The chemical problem at this site is how to cover a greasy helical surface while also satisfying the charged and polar groups scattered through it. Phenylalanines, methionine and leucines lie close to arginine, lysine and asparagine, and burying a polar group without a partner is costly. The target is a putative glutaredoxin from Candidatus Dojkabacteria, possibly one domain of it, and the binder is a nanobody. All structures and binding outcomes here come from computation, not measurement.

Target sequence: MNVRDDITKITMYSTSWCGDCVRARMFFDRFKIDYIEVDIEEQPDAEMVMRQLSGGRRSVPTIHIEYKDNAPADLLIEPDFNELAKTFLL

Starting nanobody: QVQLQESGGGLVQPGGSLRLSCAASGSSFSDNFYGWYRQDPGKGRELVALITSEGFKTYAGSVKGRFTISRDNAKNTVYLEMSSLKPEDTAVYYCNAIVFDEDYPLLDFWGQGTQVTVSS

Numbering runs sequentially along each chain, with no antibody scheme. In the starting model, the nanobody's CDR3 lies over the target's Met26, Arg30, Phe31 and Phe81, while CDR2 follows the target's Asn82, Ala85, Lys86 and Leu89. The binder's Phe33, in CDR1, rests on target Phe81 and Asn82, and its framework Tyr37 hydrogen bonds to target Arg30. Each trial is compared with the reference, meaning the best design so far.

In the first trial, D108N appears to impair predicted binding severely. Asp108, in the binder's CDR3, packs against the target's Arg30 and forms a salt bridge with it, whereas the variant cannot be placed reliably on the target. Asparagine has nearly the same shape but no charge, so the charge is probably what matters.

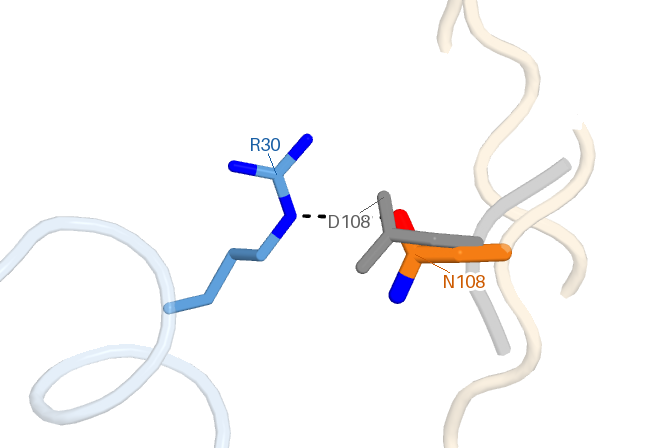
D108N beside target Arg30, with the old side chain in gray, the new one in orange and target residues in blue. These views use one predicted model apiece and draw its polar contacts as dashes; some don't hold up in repeat predictions, and the text doesn't count them.

Note that P105G is expected to leave the complex about as strong as before. The CDR3 proline rests on target Met26, which glycine only grazes, and the binder's Phe56 picks up contact with target Leu89. The proline's packing seems dispensable, but with no gain the reference stays.

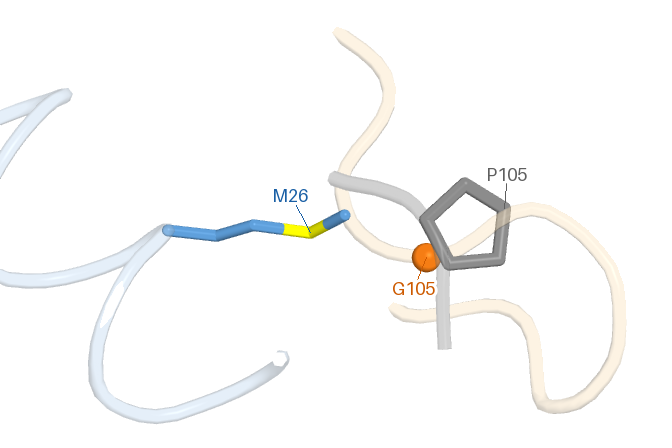
P105G with target Met26.

The predicted consequence of F33W+E54G is weaker binding. In the reference, Phe33 lies against target Phe81 and Asn82. Glu54, in CDR2, packs on Asn82, makes a backbone hydrogen bond with it and pairs with target Lys86, though it also sits near the like charge of target Asp80. The variant has no dependable pose, and either the bulkier ring or the loss of the acid could be responsible.

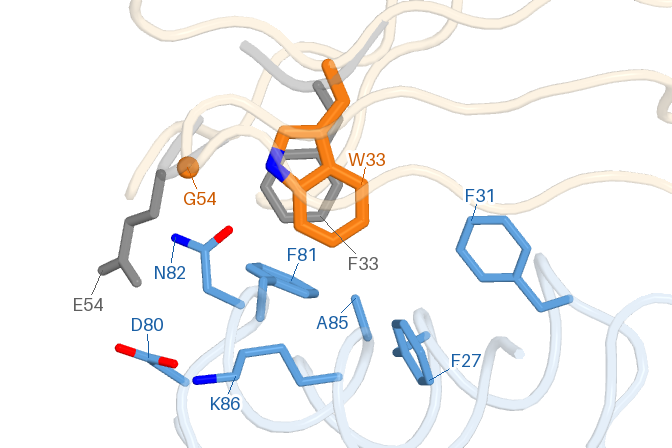
F33W+E54G among target Phe27, Phe31, Asp80, Phe81, Asn82, Ala85 and Lys86.

Y104L+L106R appears to have little effect on computed binding and is not kept. In CDR3, Tyr104 only brushes target Val22 and Met26, while Leu106 packs against Met26, Arg30 and Phe81. Neither replacement holds a steady contact. Elsewhere, the binder's Glu102 gains a salt bridge to target Arg23, Phe100 reaches target Phe27 and Phe33 reaches target Ala85, which may offset the loss.

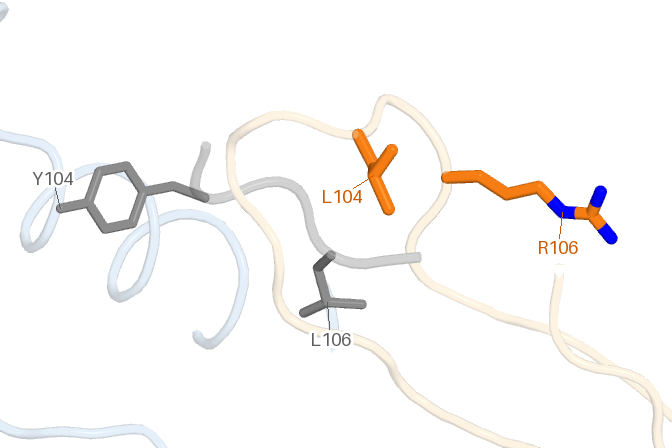
Y104L+L106R, with the old binder laid onto the new pose and no target residue close enough to draw.

E54V+N96D is expected to weaken the complex. Val54 still touches target Asn82 but gives up the backbone hydrogen bond and the Lys86 salt bridge. In CDR3, Asp96 turns the asparagine's hydrogen bond with target Arg30 into a salt bridge. That looks attractive, but Arg30 already has the binder's Asp108, so a second acid may add too little to cover the losses at 54.

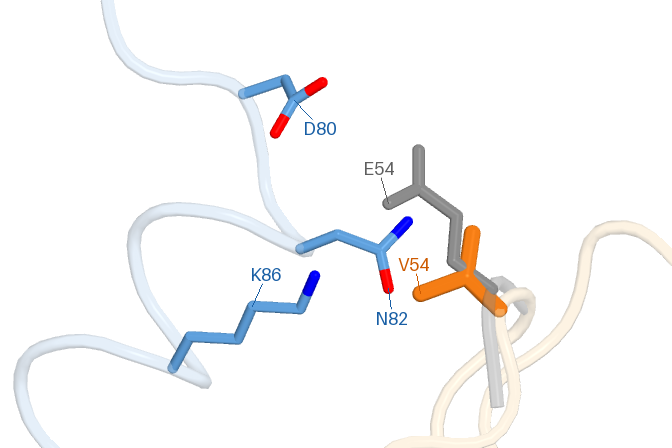
The E54V half of the pair, with target Asp80, Asn82 and Lys86.

For D108W, the predicted consequence is much weaker binding. The acid that pairs with target Arg30 becomes a large neutral ring, and no credible pose emerges. Tryptophan can stack on arginine in principle, but this result and D108N both suggest that the position needs its negative charge.

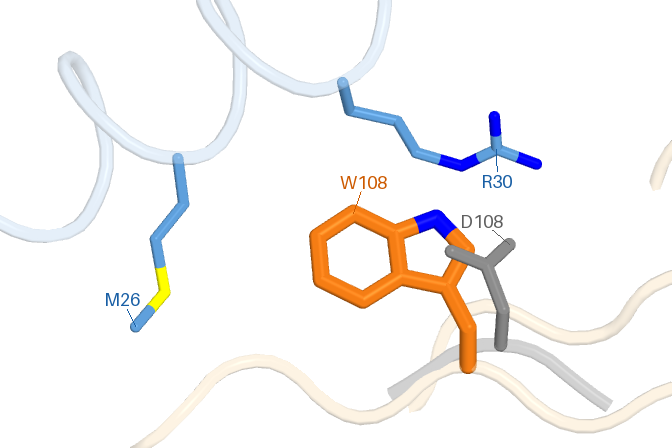
D108W with target Met26 and Arg30.

T52P appears to impair modelled binding badly. Thr52, in CDR2, hydrogen bonds to target Asn82, and the proline variant finds no reliable placement. Proline removes both the hydroxyl and the backbone NH and restricts the chain, so it may also disturb the neighboring residues that meet the target.

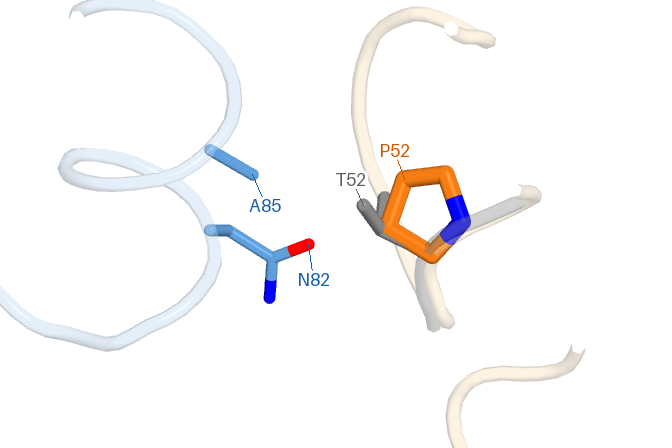
T52P laid onto the earlier design's pose, with target Asn82 and Ala85.

T58S is expected to strengthen the complex, and it becomes the reference. Thr58, in CDR2, packs on target Leu89, while serine makes only glancing contact with target Asn2, Leu89 and Leu90. Removing a methyl group might let the target's chain ends settle more comfortably, but the contacts do not explain the gain.

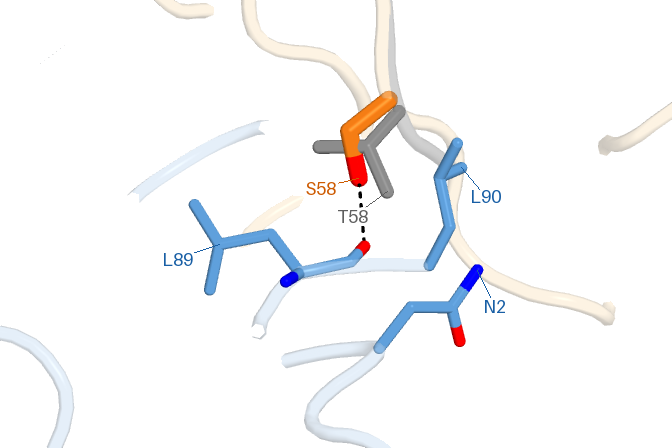
T58S with target Asn2, Leu89 and Leu90.

The predicted consequence of F56E is a large loss of binding. This CDR2 phenylalanine lies against target Ala85 and Lys86, and with glutamate the complex has no trustworthy pose. An acid beside a lysine sounds sensible, but lysine also has a long hydrocarbon stem, and a ring probably suits that stem and the alanine much better.

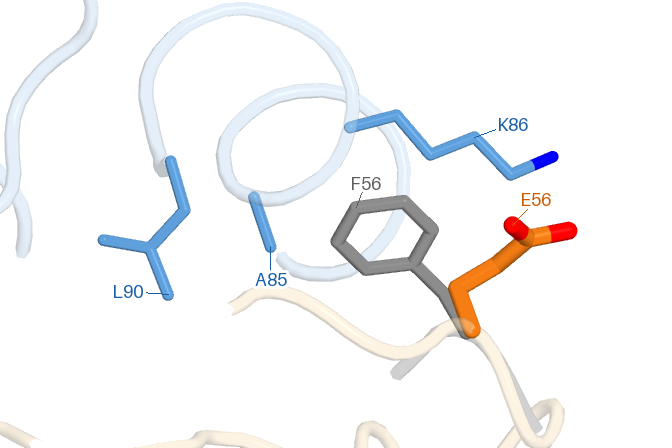
F56E with target Ala85, Lys86 and Leu90.

F33W+E54D appears to improve predicted binding, and both mutations are carried forward. Trp33 retains the phenylalanine's contacts with target Phe81 and Asn82, extends to Phe27, Phe31 and Ala85, and hydrogen bonds to Asn82. The shorter Asp54 keeps its packing on Asn82 and the Lys86 salt bridge without crowding target Asp80. Hydrogen bonds to Asn82 from the binder's Thr52 and from the backbone contact at 54 are lost.

Neither mutation is tested alone, so they share the credit. Still, the contrast with F33W+E54G suggests that tryptophan fits and that the acid at 54 is useful, although the earlier pair also lacked T58S.

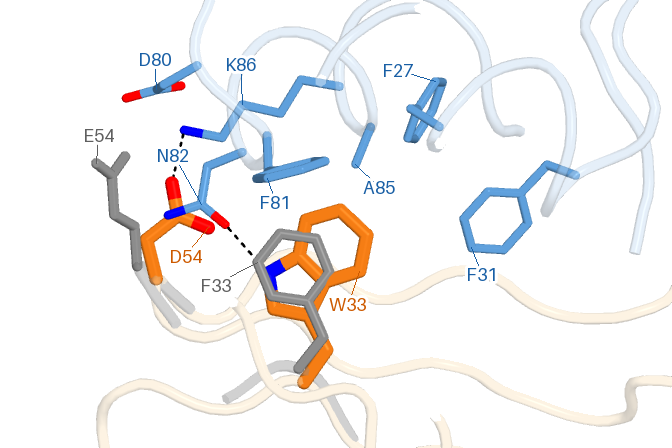
F33W+E54D among target Phe27, Phe31, Asp80, Phe81, Asn82, Ala85 and Lys86.

Note that L106M is expected to leave the complex essentially unchanged. Methionine covers the same target residues as leucine, namely Met26, Arg30 and Phe81. A flexible nonpolar chain of similar size seems an adequate substitute, and the reference keeps leucine.

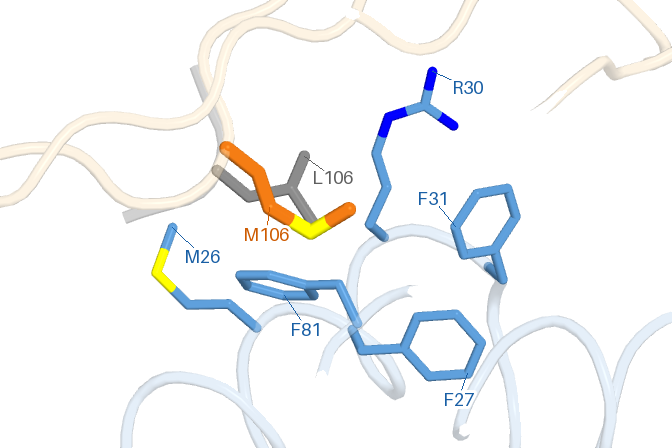
L106M with target Met26, Phe27, Arg30, Phe31 and Phe81.

The computed consequence of D54E+F56G is greatly weakened binding. In the reference, Asp54 meets target Asn82 and Lys86, and Phe56 covers Ala85, Lys86 and Leu89; the variant cannot be posed with confidence. Since glutamate at 54 is compatible with the earlier complexes, removing the ring is the likelier cause, in line with F56E.

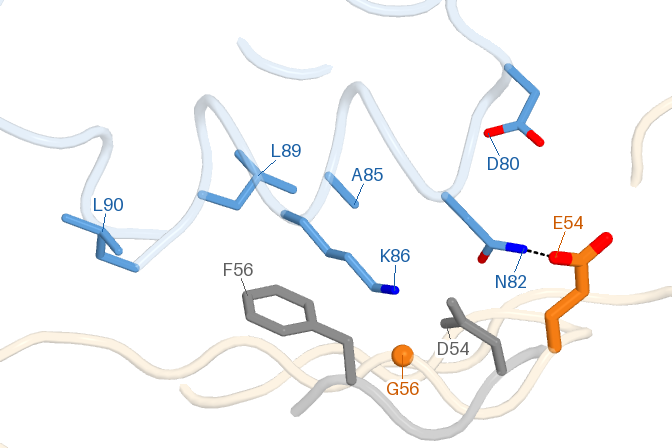
D54E+F56G with target Asp80, Asn82, Ala85, Lys86, Leu89 and Leu90.

S28N+V99T appears to improve modelled binding and becomes the reference. Neither position 28 in CDR1 nor position 99 in CDR3 has a persistent target contact, before or after. An indirect effect on loop shape is possible, but the contacts offer no explanation.

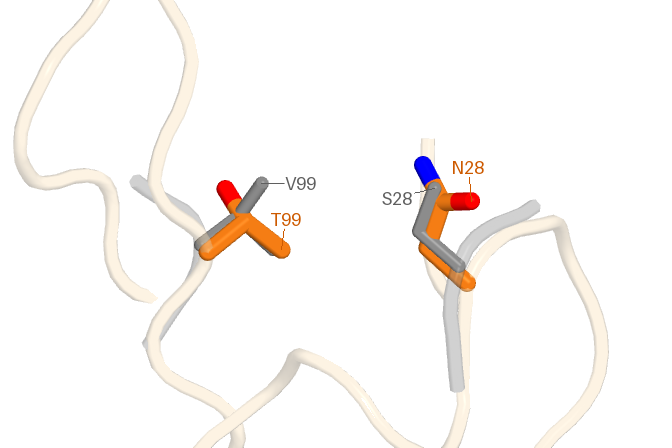
S28N+V99T, with no target residue near enough to draw.

T52S+Y59Q is expected to weaken the complex. Both CDR2 positions are peripheral in this reference. Thr52 brushes target Asn82 and Ala85, while serine brushes only Asn82, and both tyrosine and glutamine at 59 skim target Asn2 and Leu90. Such small differences hardly account for the result, so the original side chains may help support the loop.

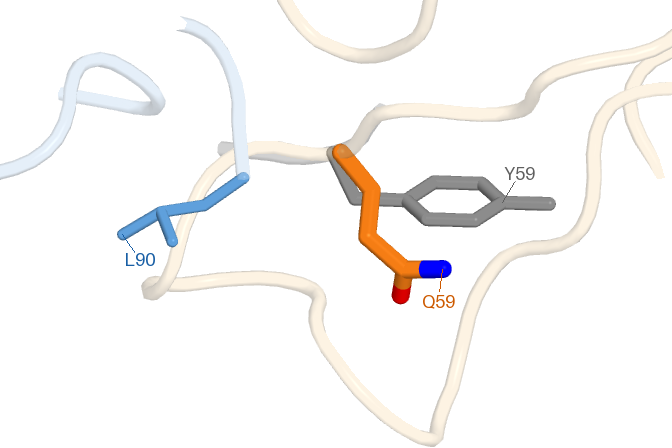
The Y59Q half of the pair, with target Leu90.

For Y59L+L106K, the predicted consequence is much weaker binding. Leu59 keeps only a faint contact with target Leu90, and Lys106 abandons the leucine's patch on Met26, Arg30 and Phe81. The binder's Trp33 also loses target Phe27. New contacts, from binder Ile98 to target Arg30 and from binder Tyr104 to target Gly19 and the Asp20 backbone, do not make up the difference.

A positive charge beside Arg30 is a plausible problem, but arginine at 106 is tolerated in Y104L+L106R. The cost may depend on what compensating contacts form, or on losing Tyr59.

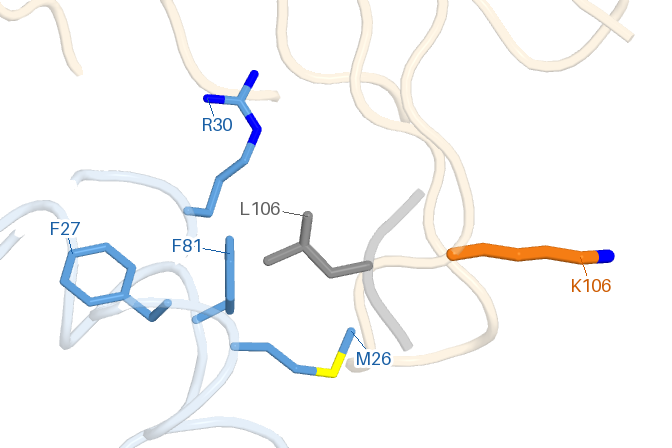
The L106K half of the pair, with target Met26, Phe27, Arg30 and Phe81.

F100Y appears to impair predicted binding sharply. The CDR3 ring still packs on target Phe81, but the binder's Asp108 loses its packing against target Arg30. The added hydroxyl may be awkward to accommodate and shift the loop, though the contact changes are modest for so large a drop.

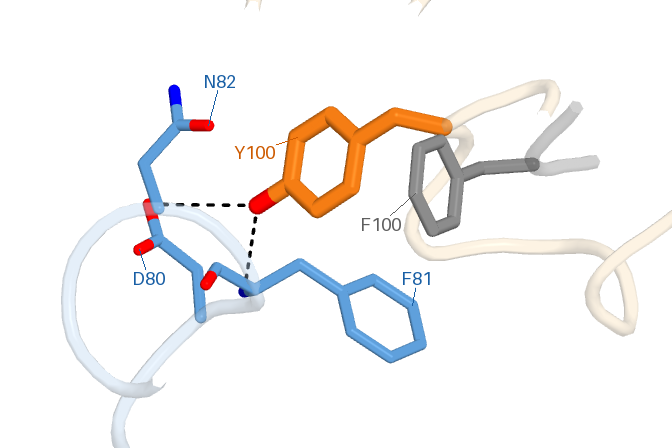
F100Y with target Asp80, Phe81 and Asn82.

F56Y+L106A is expected to weaken the complex greatly. Tyr56 stays on target Ala85 and Lys86 but trades packing on Leu89 for a hydrogen bond to its backbone. Ala106 just reaches target Met26 and leaves Arg30 and Phe81. The binder's Ile98 gains packing on Arg30 as Asp108 loses it. Reduced nonpolar coverage is a reasonable explanation, but the two mutations cannot be separated.

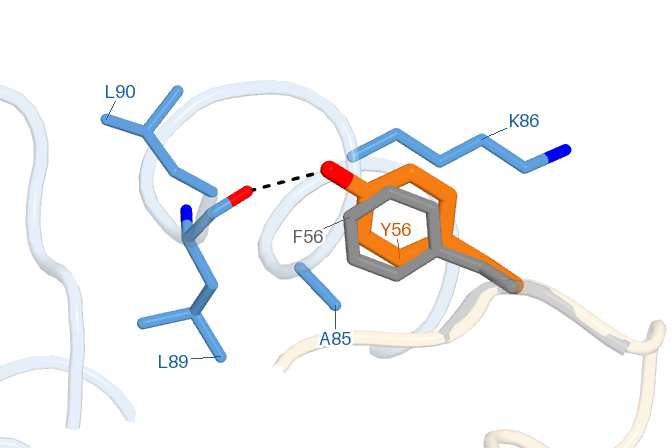
The F56Y half of the pair, with target Ala85, Lys86, Leu89 and Leu90.

The predicted consequence of K57M+F100I is weakened binding. Position 57 in CDR2 grazes target Leu90 with either side chain. Ile100 still meets target Phe81, as the binder's Pro105 now does too, but target Arg30 loses its hydrogen bond from Asn96 and its packing with Leu106. As with F100Y, changing this position may unsettle the way CDR3 holds the arginine.

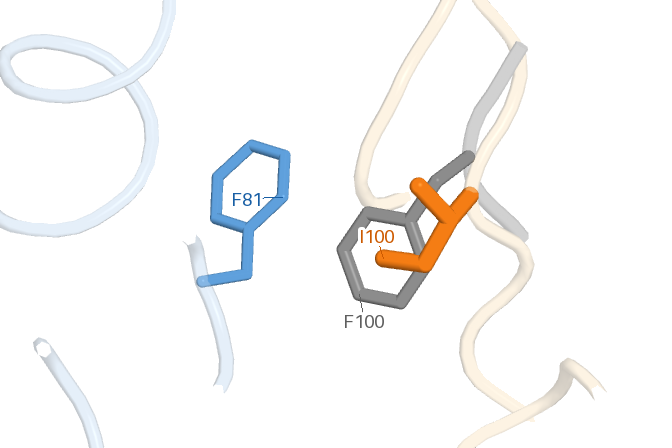
The F100I half of the pair, with target Phe81.

The best design overall is S28N+F33W+E54D+T58S+V99T. Its predicted binding is far better than that of the starting nanobody, although the modelled interface is only moderately confident.

Final nanobody: QVQLQESGGGLVQPGGSLRLSCAASGSNFSDNWYGWYRQDPGKGRELVALITSDGFKSYAGSVKGRFTISRDNAKNTVYLEMSSLKPEDTAVYYCNAITFDEDYPLLDFWGQGTQVTVSS

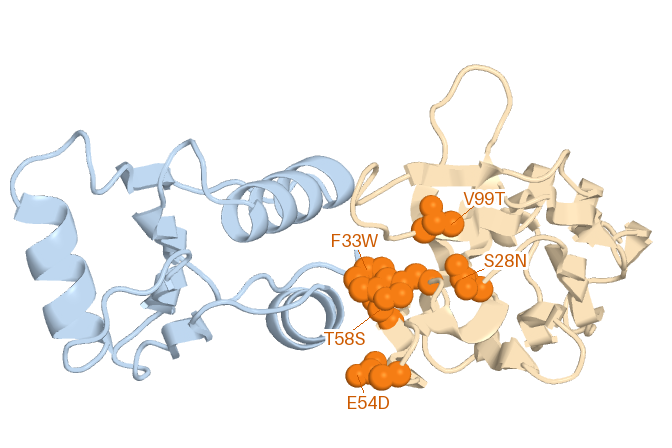
The whole final complex, with the target in pale blue, the binder in pale orange and the side chains that differ from the start as orange spheres.

Taken together, the predictions favor a binder that gives the target's Arg30 a negative partner at position 108, supported by hydrogen bonds from Tyr37 and Asn96. They favor nonpolar coverage nearby, with Trp33 across the target's phenylalanines, Phe100 on target Phe81, and leucine or methionine at 106 over target Met26, Arg30 and Phe81.

Along CDR2, the preferred arrangement has phenylalanine at 56 against target Ala85, Lys86 and Leu89, and an acid at 54 for Lys86, with aspartate doing best alongside Trp33. The binder's Ser53 and Trp33 supply hydrogen bonds to target Asn82. Serine is favored at 58, where in the final model it hydrogen bonds to target Asn2 and the Leu90 backbone. Asn28 and Thr99 are favored as a pair, for reasons that remain unclear.

The predictions argue most clearly against removing the charge at 108, putting proline at 52, replacing the ring at 56 with an acid, or adding a hydroxyl to Phe100. On the weaker evidence of paired mutations, they also discourage losing the acid at 54, replacing Tyr59, and using glycine at 56, isoleucine at 100, or lysine or alanine at 106.